# Fitting a Minibinder to the Surface of SigE

The surface covered by this binder consists of several helices and a short loop, where nonpolar side chains lie among charged ones. It belongs to SigE, an ECF RNA polymerase sigma factor from Actinomycetota. The binder was a helical miniprotein of 78 residues.

Target sequence: MPNRDDAWFAELVRAHGGPVFRYVVRRAARDDAEDLTADVLTIAWRRRDDIPAGAELPWLYRTAGFVIANHRRKGRPTPIGEVPDAVEDEDSGPESIVIADEEVREVLAVLTPRDRRILLLHAWEGLDGEALAVVLGISRGGADAALSRARSRLRAAWSARLSV

Starting binder sequence: GVEEEEENLKRIIARHKNPEARYFLYNILYLVVLEELEVQIEKTEDPEKRERYKKMKEKLKEEIEEKLKELKEEIEKQ

Computed backbone of the complex, before any changes:
Amino acid sequence: MPNRDDAWFAELVRAHGGPVFRYVVRRAARDDAEDLTADVLTIAWRRRDDIPAGAELPWLYRTAGFVIANHRRKGRPTPIGEVPDAVEDEDSGPESIVIADEEVREVLAVLTPRDRRILLLHAWEGLDGEALAVVLGISRGGADAALSRARSRLRAAWSARLSV
Amino acid sequence: GVEEEEENLKRIIARHKNPEARYFLYNILYLVVLEELEVQIEKTEDPEKRERYKKMKEKLKEEIEEKLKELKEEIEKQ
Repeated sequence: MPNRDDAWFAELVRAHGGPVFRYVVRRAARDDAEDLTADVLTIAWRRRDDIPAGAELPWLYRTAGFVIANHRRKGRPTPIGEVPDAVEDEDSGPESIVIADEEVREVLAVLTPRDRRILLLHAWEGLDGEALAVVLGISRGGADAALSRARSRLRAAWSARLSV
Repeated sequence: GVEEEEENLKRIIARHKNPEARYFLYNILYLVVLEELEVQIEKTEDPEKRERYKKMKEKLKEEIEEKLKELKEEIEKQ
């Protein structure tokens, strides 16, 4: 897009700032959510010419995923005895799920981190098809297949719980 | 069966008043029932059973779409 200027950016923030903030607060500490969201929007301004027209929100969600993962991976300076950060998998992200319902948490807990992430992106952010593919960084067909498999595994996990 | 799963999902959803929790539950839990109905429609040879499953799927899909729209509007009011 030519003319990705201050007005274009103001509209991006107006349209998508709320969804991005909600994405972040679901996946990071509440105290960090405003700063992390600001980081996402700062990256969006710097890379504004790289953002696909018509796919702005999925692009922002993918960027938010990286911002949260980087935030989590950075250790805080600790004078004594810090254990190594064991989390290196970008797909497993910080989906510490802020879900009050224990039954839902238990079903999600038996799924792989990747399946869980895909299901949450679908359920909370409403993503499928090309939008999901953008967030996952894979082809449309790959995203469709990944979502289909995640849904099938959720069905199996839920059915097993009801049968017992 | 599918009918029992739908009843259990409705019971779970009824316990929740928070619109974000309900939005999540409709998206996740109803996907379980819809996917099973799609499988049963393809597999079932009995025309009466197949038609019953099709009617269940249509009814459930309409309910989900309606509720998700209502909840999304409620959530966006903040």

All structures were predicted, and each change in binding was estimated from them by computer, not measured. Every design was built from the running best and compared with it. The starting sequence, which could not be placed reliably on SigE, held that role at the outset.

## The first and second helices

The first design put asparagine in place of Ile12, in the binder's first helix, and was expected to hurt binding. The swap exchanged a nonpolar side chain for an amide. Neither version had a dependable pose, so contacts could not explain the result.

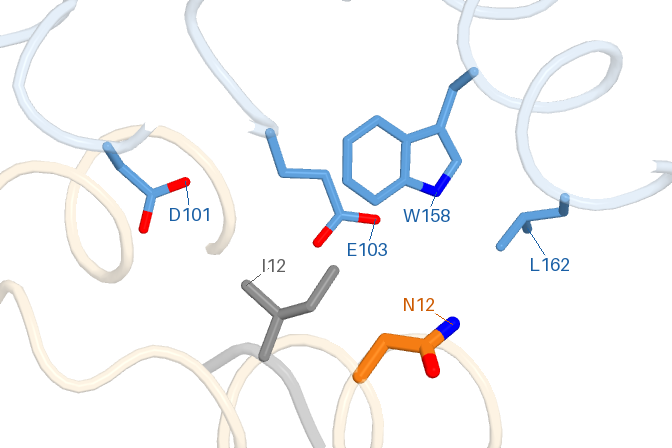
Asparagine in place of Ile12, with the old side chain in gray, the new one in orange, and target residues Asp101, Glu103, Trp158 and Leu162 in blue. Throughout, dashed lines are the polar contacts of just the one model drawn; a bond that most other predictions lack is treated as absent in the text.

Aspartate in place of Glu20, together with isoleucine in place of Leu31, was expected to help greatly. With these second-helix swaps, the binder took up a well-defined position. Asp20 formed a salt bridge with the target's Arg26 and a backbone hydrogen bond to its Trp124, while Ile31 lay against the target's Arg151 and Leu154. Both swaps preserved chemical character, which suggested that length or shape mattered, although neither could be credited alone. This design became the running best.

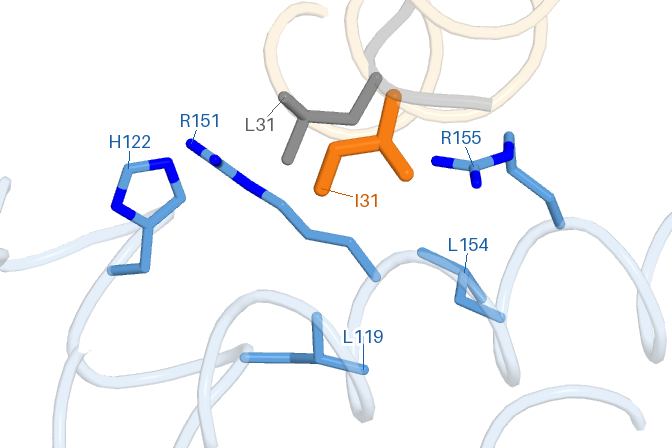
Isoleucine in place of Leu31, shown with target residues Leu119, His122, Arg151, Leu154 and Arg155.

Threonine in place of Ile31 was expected to hurt severely. It made a hydrogen bond to the target's Arg151 but gave up isoleucine's packing against Arg151 and Leu154, and the binder's Ile12 lost contacts too. Both side chains branch at the beta carbon, so the difference probably lay in threonine's smaller, more polar surface.

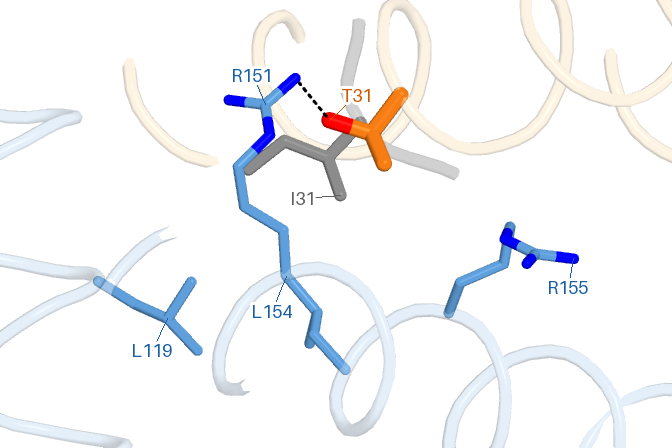
Threonine in place of Ile31, shown with target residues Leu119, Arg151, Leu154 and Arg155.

## Across the binding face

The next design combined valine in place of Phe24 with alanine in place of Ile75, and was expected to hurt badly. Phe24 had reached from the second helix into a hydrophobic patch formed by the target's Ile99, Leu108, Leu120, Ala123 and Trp124. Ile75, in the third helix, had rested on the target's Arg22. With both side chains shortened, no reliable pose remained.

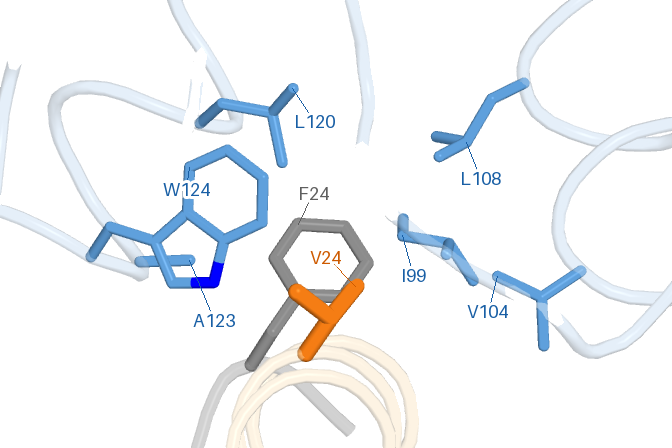
Valine in place of Phe24, shown with target residues including Ile99, Leu120, Ala123 and Trp124.

Threonine in place of Glu5 and lysine in place of Asp20 were together expected to hurt a great deal. Thr5 still touched the target's Leu162, as glutamate had. Lys20, however, lost the salt bridge and brought a positive charge close to the target's Arg22 and Arg26. Repulsion was a plausible cause, though the swaps were not tested separately.

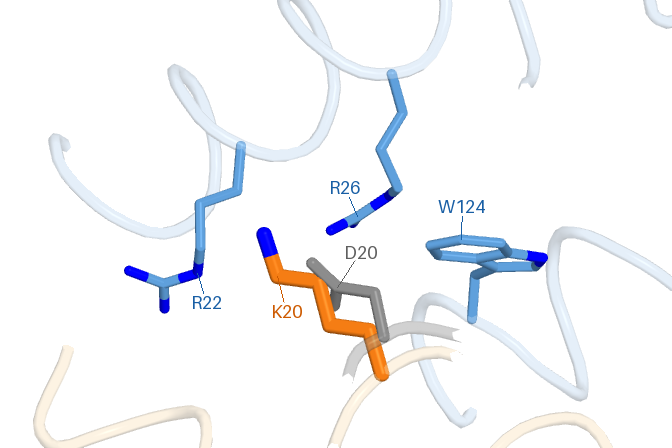
Lysine in place of Asp20, shown with target residues Arg22, Arg26 and Trp124.

A single swap in the second helix, alanine in place of Val32, was expected to hurt sharply. Alanine kept valine's contact with the target's Trp158, while the binder's Ile12 slipped off the target's Val104. A lone methyl group may have filled the space poorly, but the contacts did not fully explain so large an effect.

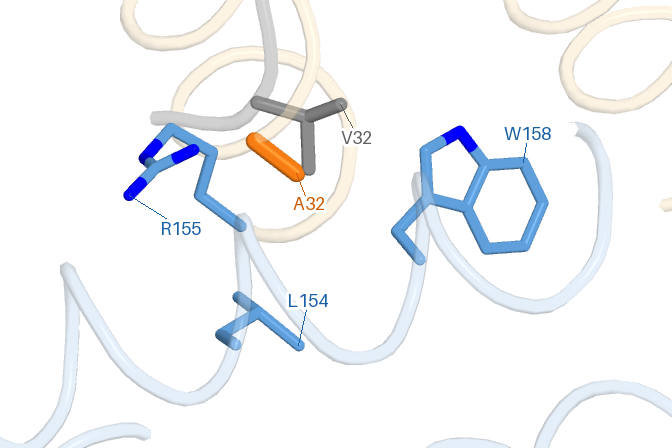
Alanine in place of Val32, shown with target residues Leu154, Arg155 and Trp158.

Pairing lysine in place of Arg15 with valine in place of Phe24 was expected to hurt greatly. Arg15 had formed a salt bridge with the target's Asp101, and the new design could not be positioned with confidence. Since lysine retained the charge and both designs containing Val24 lost their pose, suspicion fell on the missing aromatic ring.

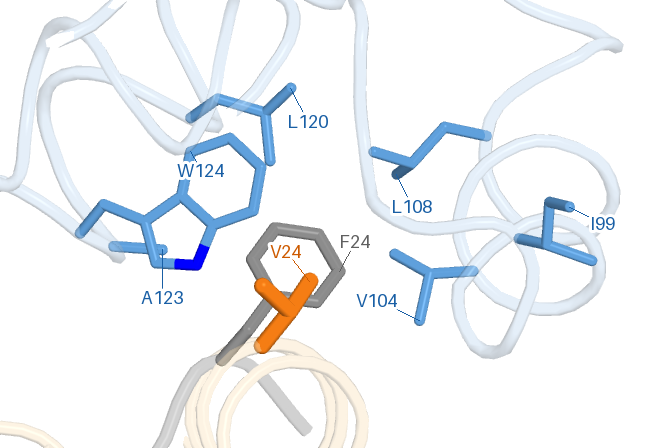
Valine in place of Phe24, shown with target residues including Val104, Leu108, Leu120 and Trp124.

Tyrosine in place of Phe24, accompanied by threonine in place of Ile28, was expected to hurt severely. Ile28 had only grazed the target's Leu154, whereas Phe24 had been well engaged. After the swaps the pose was uncertain. Each introduced a hydroxyl near nonpolar surface, where burial without a hydrogen-bonding partner may have been costly.

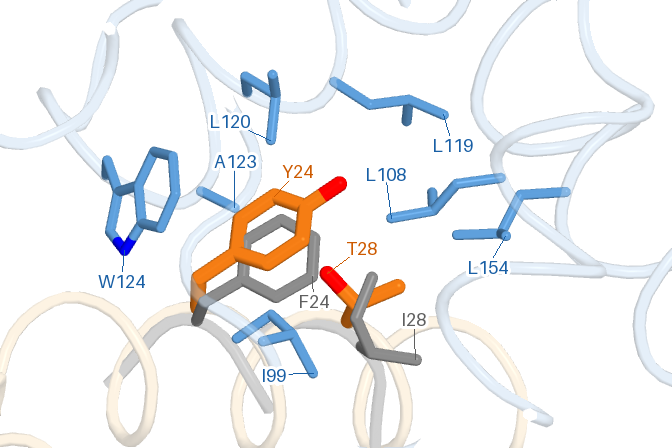
Tyrosine in place of Phe24 and threonine in place of Ile28, laid onto the earlier pose with target residues including Leu120, Trp124 and Leu154.

Another design carried glutamate in place of Leu9 and glycine in place of Glu35, a combination expected to hurt badly. Leu9 had leaned on the target's Trp158, and Glu35 had formed salt bridges with its Arg151 and Arg155. No trustworthy pose survived. Charging a hydrophobic contact, removing ion pairs and loosening a helix with glycine could all have contributed.

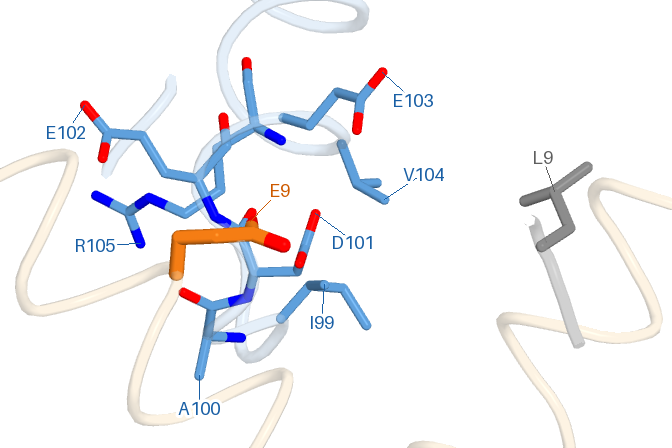
Glutamate in place of Leu9, laid onto the earlier pose with target residues Ile99 through Arg105.

Tryptophan in place of Asp20 and leucine in place of Asn27 were expected to hurt greatly. Asp20 had paired with the target's Arg26, and Asn27 had hydrogen-bonded to the backbone of its Ala123. The replacements could not reproduce those interactions, which may explain why the binder no longer had a clear position.

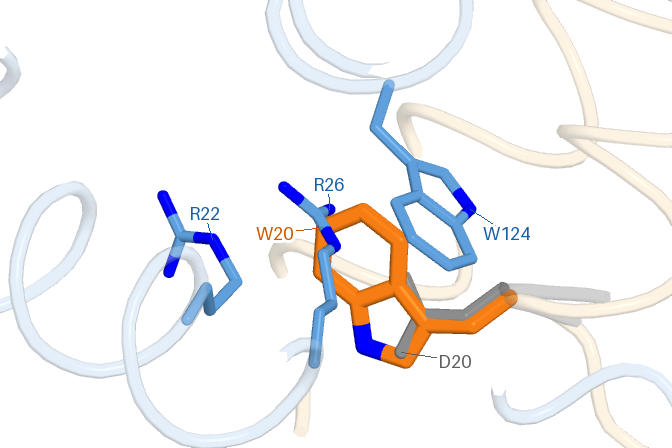
Tryptophan in place of Asp20, laid onto the earlier pose with target residues Arg22, Arg26 and Trp124.

Combining arginine in place of Ile12 with leucine in place of Phe24 was expected to hurt a great deal. Arg12 gained a salt bridge with the target's Glu103 but lost isoleucine's contact with Val104, and the binder's Arg15 no longer paired with the target's Asp101. Leu24 reached only Leu120 and Trp124 in the target's hydrophobic patch. The new ion pair apparently could not repay these losses.

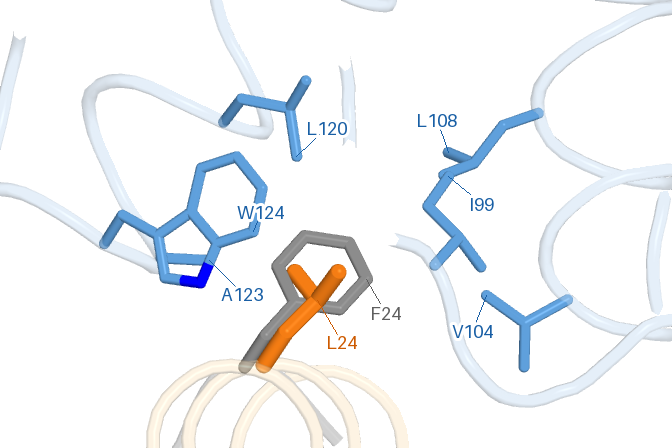
Leucine in place of Phe24, shown with target residues including Ile99, Leu108, Leu120 and Trp124.

Asparagine in place of Arg15, with methionine in place of Asp20, was expected to hurt severely. Neutral side chains replaced salt-bridge partners of the target's Asp101 and Arg26, and the pose became unreliable. This was consistent with complementary charges helping to orient the binder.

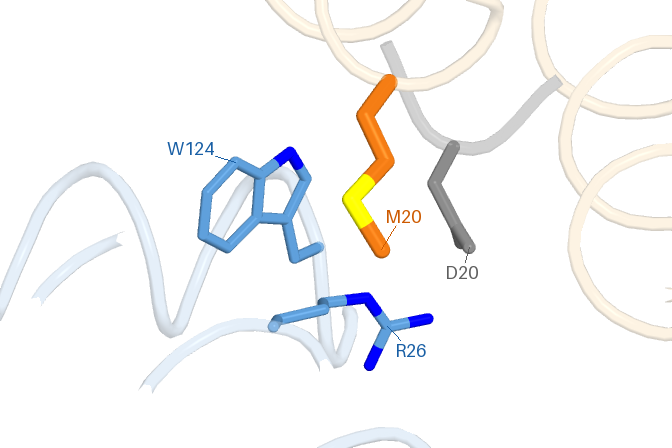
Methionine in place of Asp20, shown with target residues Arg26 and Trp124.

## The target's C-terminal helix and the loop at Asp101

Leucine in place of Glu5 was expected to help. Glutamate had touched the target's Leu162, whereas leucine reached both Leu162 and Trp158, and a nonpolar side chain probably suited that hydrophobic helix face better. Among other shifts, the binder's Ile28 settled against the target's Leu154. Leu5 was carried into the running best.

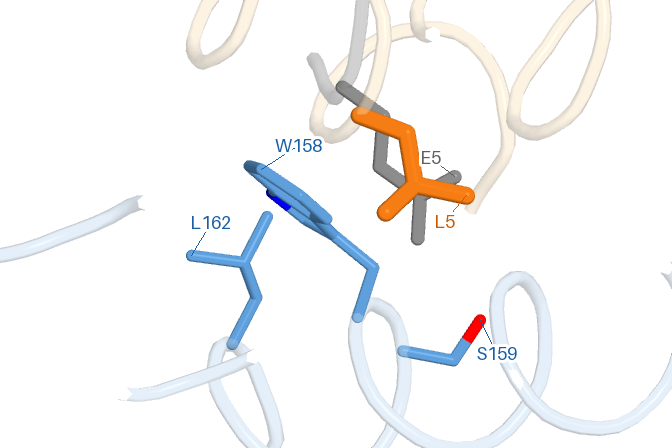
Leucine in place of Glu5, shown with target residues Trp158, Ser159 and Leu162.

Two second-helix swaps, phenylalanine in place of Ala21 and valine in place of Leu34, were together expected to help. Alanine had scarcely reached the target's Ile99, but the ring spanned Ile99, Asp101 and Trp124. Position 34 had no lasting target contact before or after. The added packing was therefore the likelier explanation, although it was not isolated. Both swaps joined the running best.

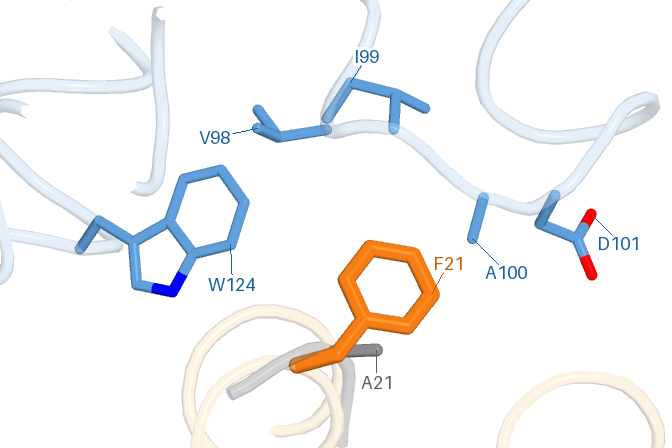
Phenylalanine in place of Ala21, shown with target residues Val98 through Asp101 and Trp124.

Tryptophan in place of Asn8, alongside aspartate in place of Val32, was expected to hurt badly. Trp8 kept asparagine's hydrogen bond to the target's Glu103, lost the one to Trp158 and packed more broadly. Asp32 lay against the target's Arg155, leaving Leu154 and Trp158, where valine had sat. Given the earlier alanine result, losing valine's nonpolar bulk was a reasonable suspect.

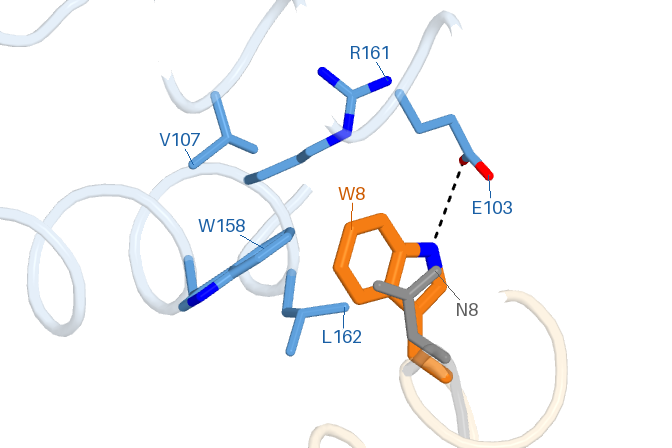
Tryptophan in place of Asn8, shown with target residues Glu103, Val107, Trp158, Arg161 and Leu162.

With isoleucine in place of Leu5, binding was expected to stay about the same. Isoleucine retained the contacts with the target's Trp158 and Leu162 and added Ser159. This site seemed to care more about hydrophobic character than about branching. The running best kept leucine.

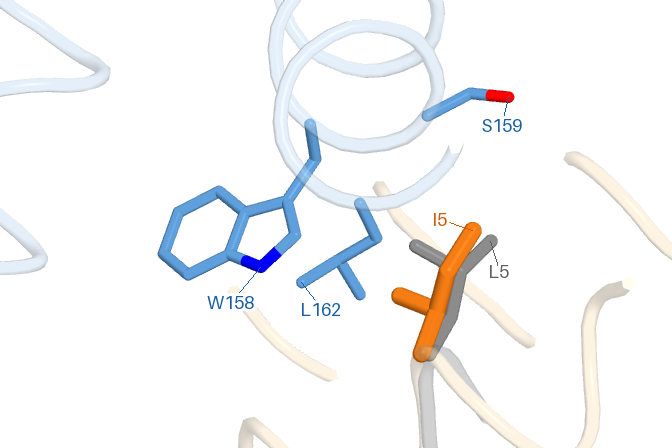
Isoleucine in place of Leu5, shown with target residues Trp158, Ser159 and Leu162.

In the second helix, tryptophan in place of Leu25 was expected to hurt. Leucine had merely brushed the target's Val104, while tryptophan pressed against Val104 and Trp158. However, the binder's Ile12 moved from Val104 to Trp158, and its His16 lost packing against the target's Ala100 and Asp101. The large ring may have gained its contacts by displacing its neighbors.

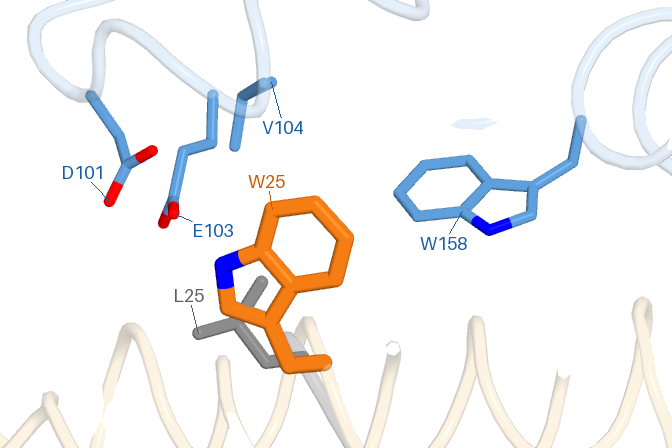
Tryptophan in place of Leu25, shown with target residues Asp101, Glu103, Val104 and Trp158.

Lysine in place of His16, in a binder loop, was expected to make little difference. Histidine had rested on the target's Ala100 and Asp101 and hydrogen-bonded to the latter. Lysine formed a salt bridge with Asp101 and a hydrogen bond to the Ala100 backbone, apparently an even trade. His16 stayed.

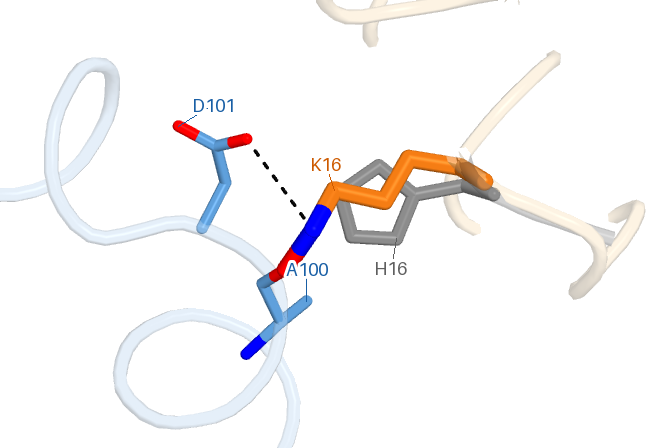
Lysine in place of His16, shown with target residues Ala100 and Asp101.

## The whole interface

The best design overall differed from the start by Leu5, Asp20, Phe21, Ile31 and Val34. Together these swaps were expected to help binding greatly, and the interface was predicted with confidence.

Final binder sequence: GVEELEENLKRIIARHKNPDFRYFLYNILYIVVVEELEVQIEKTEDPEKRERYKKMKEKLKEEIEEKLKELKEEIEKQ

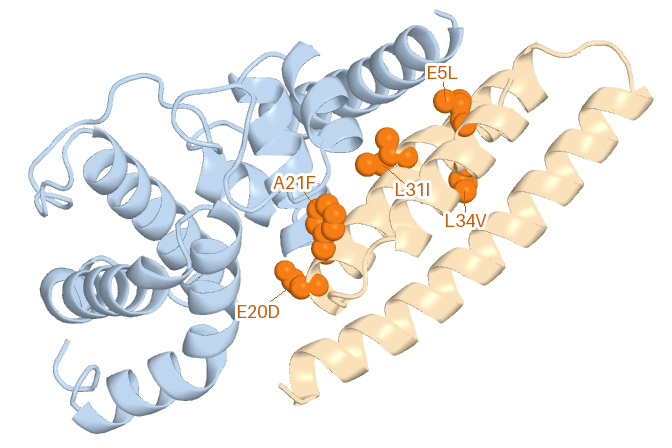
The whole final complex, with the target in pale blue, the binder in pale orange and the side chains that differ from the start as orange spheres.

The predictions favored a hydrophobic center on the binder. Phe24 occupied the patch around the target's Leu120 and Trp124, with Phe21 beside it. Ile31 and Val32 met the target's C-terminal helix, as did Leu9 and either leucine or isoleucine at position 5, while Ile12 covered the target's Val104.

Around this center they favored complementary polar groups, though that evidence came largely from paired swaps. The binder's Asp20 faced the target's Arg26, Glu35 faced Arg151 and Arg155, Arg15 faced Asp101 and Glu103, and Asn27 bonded to the Ala123 backbone. The predictions argued against smaller or more polar side chains at binder positions 24, 31 and 32, a polar residue at 12, a positive or neutral residue at 20, and a bulky ring at 25.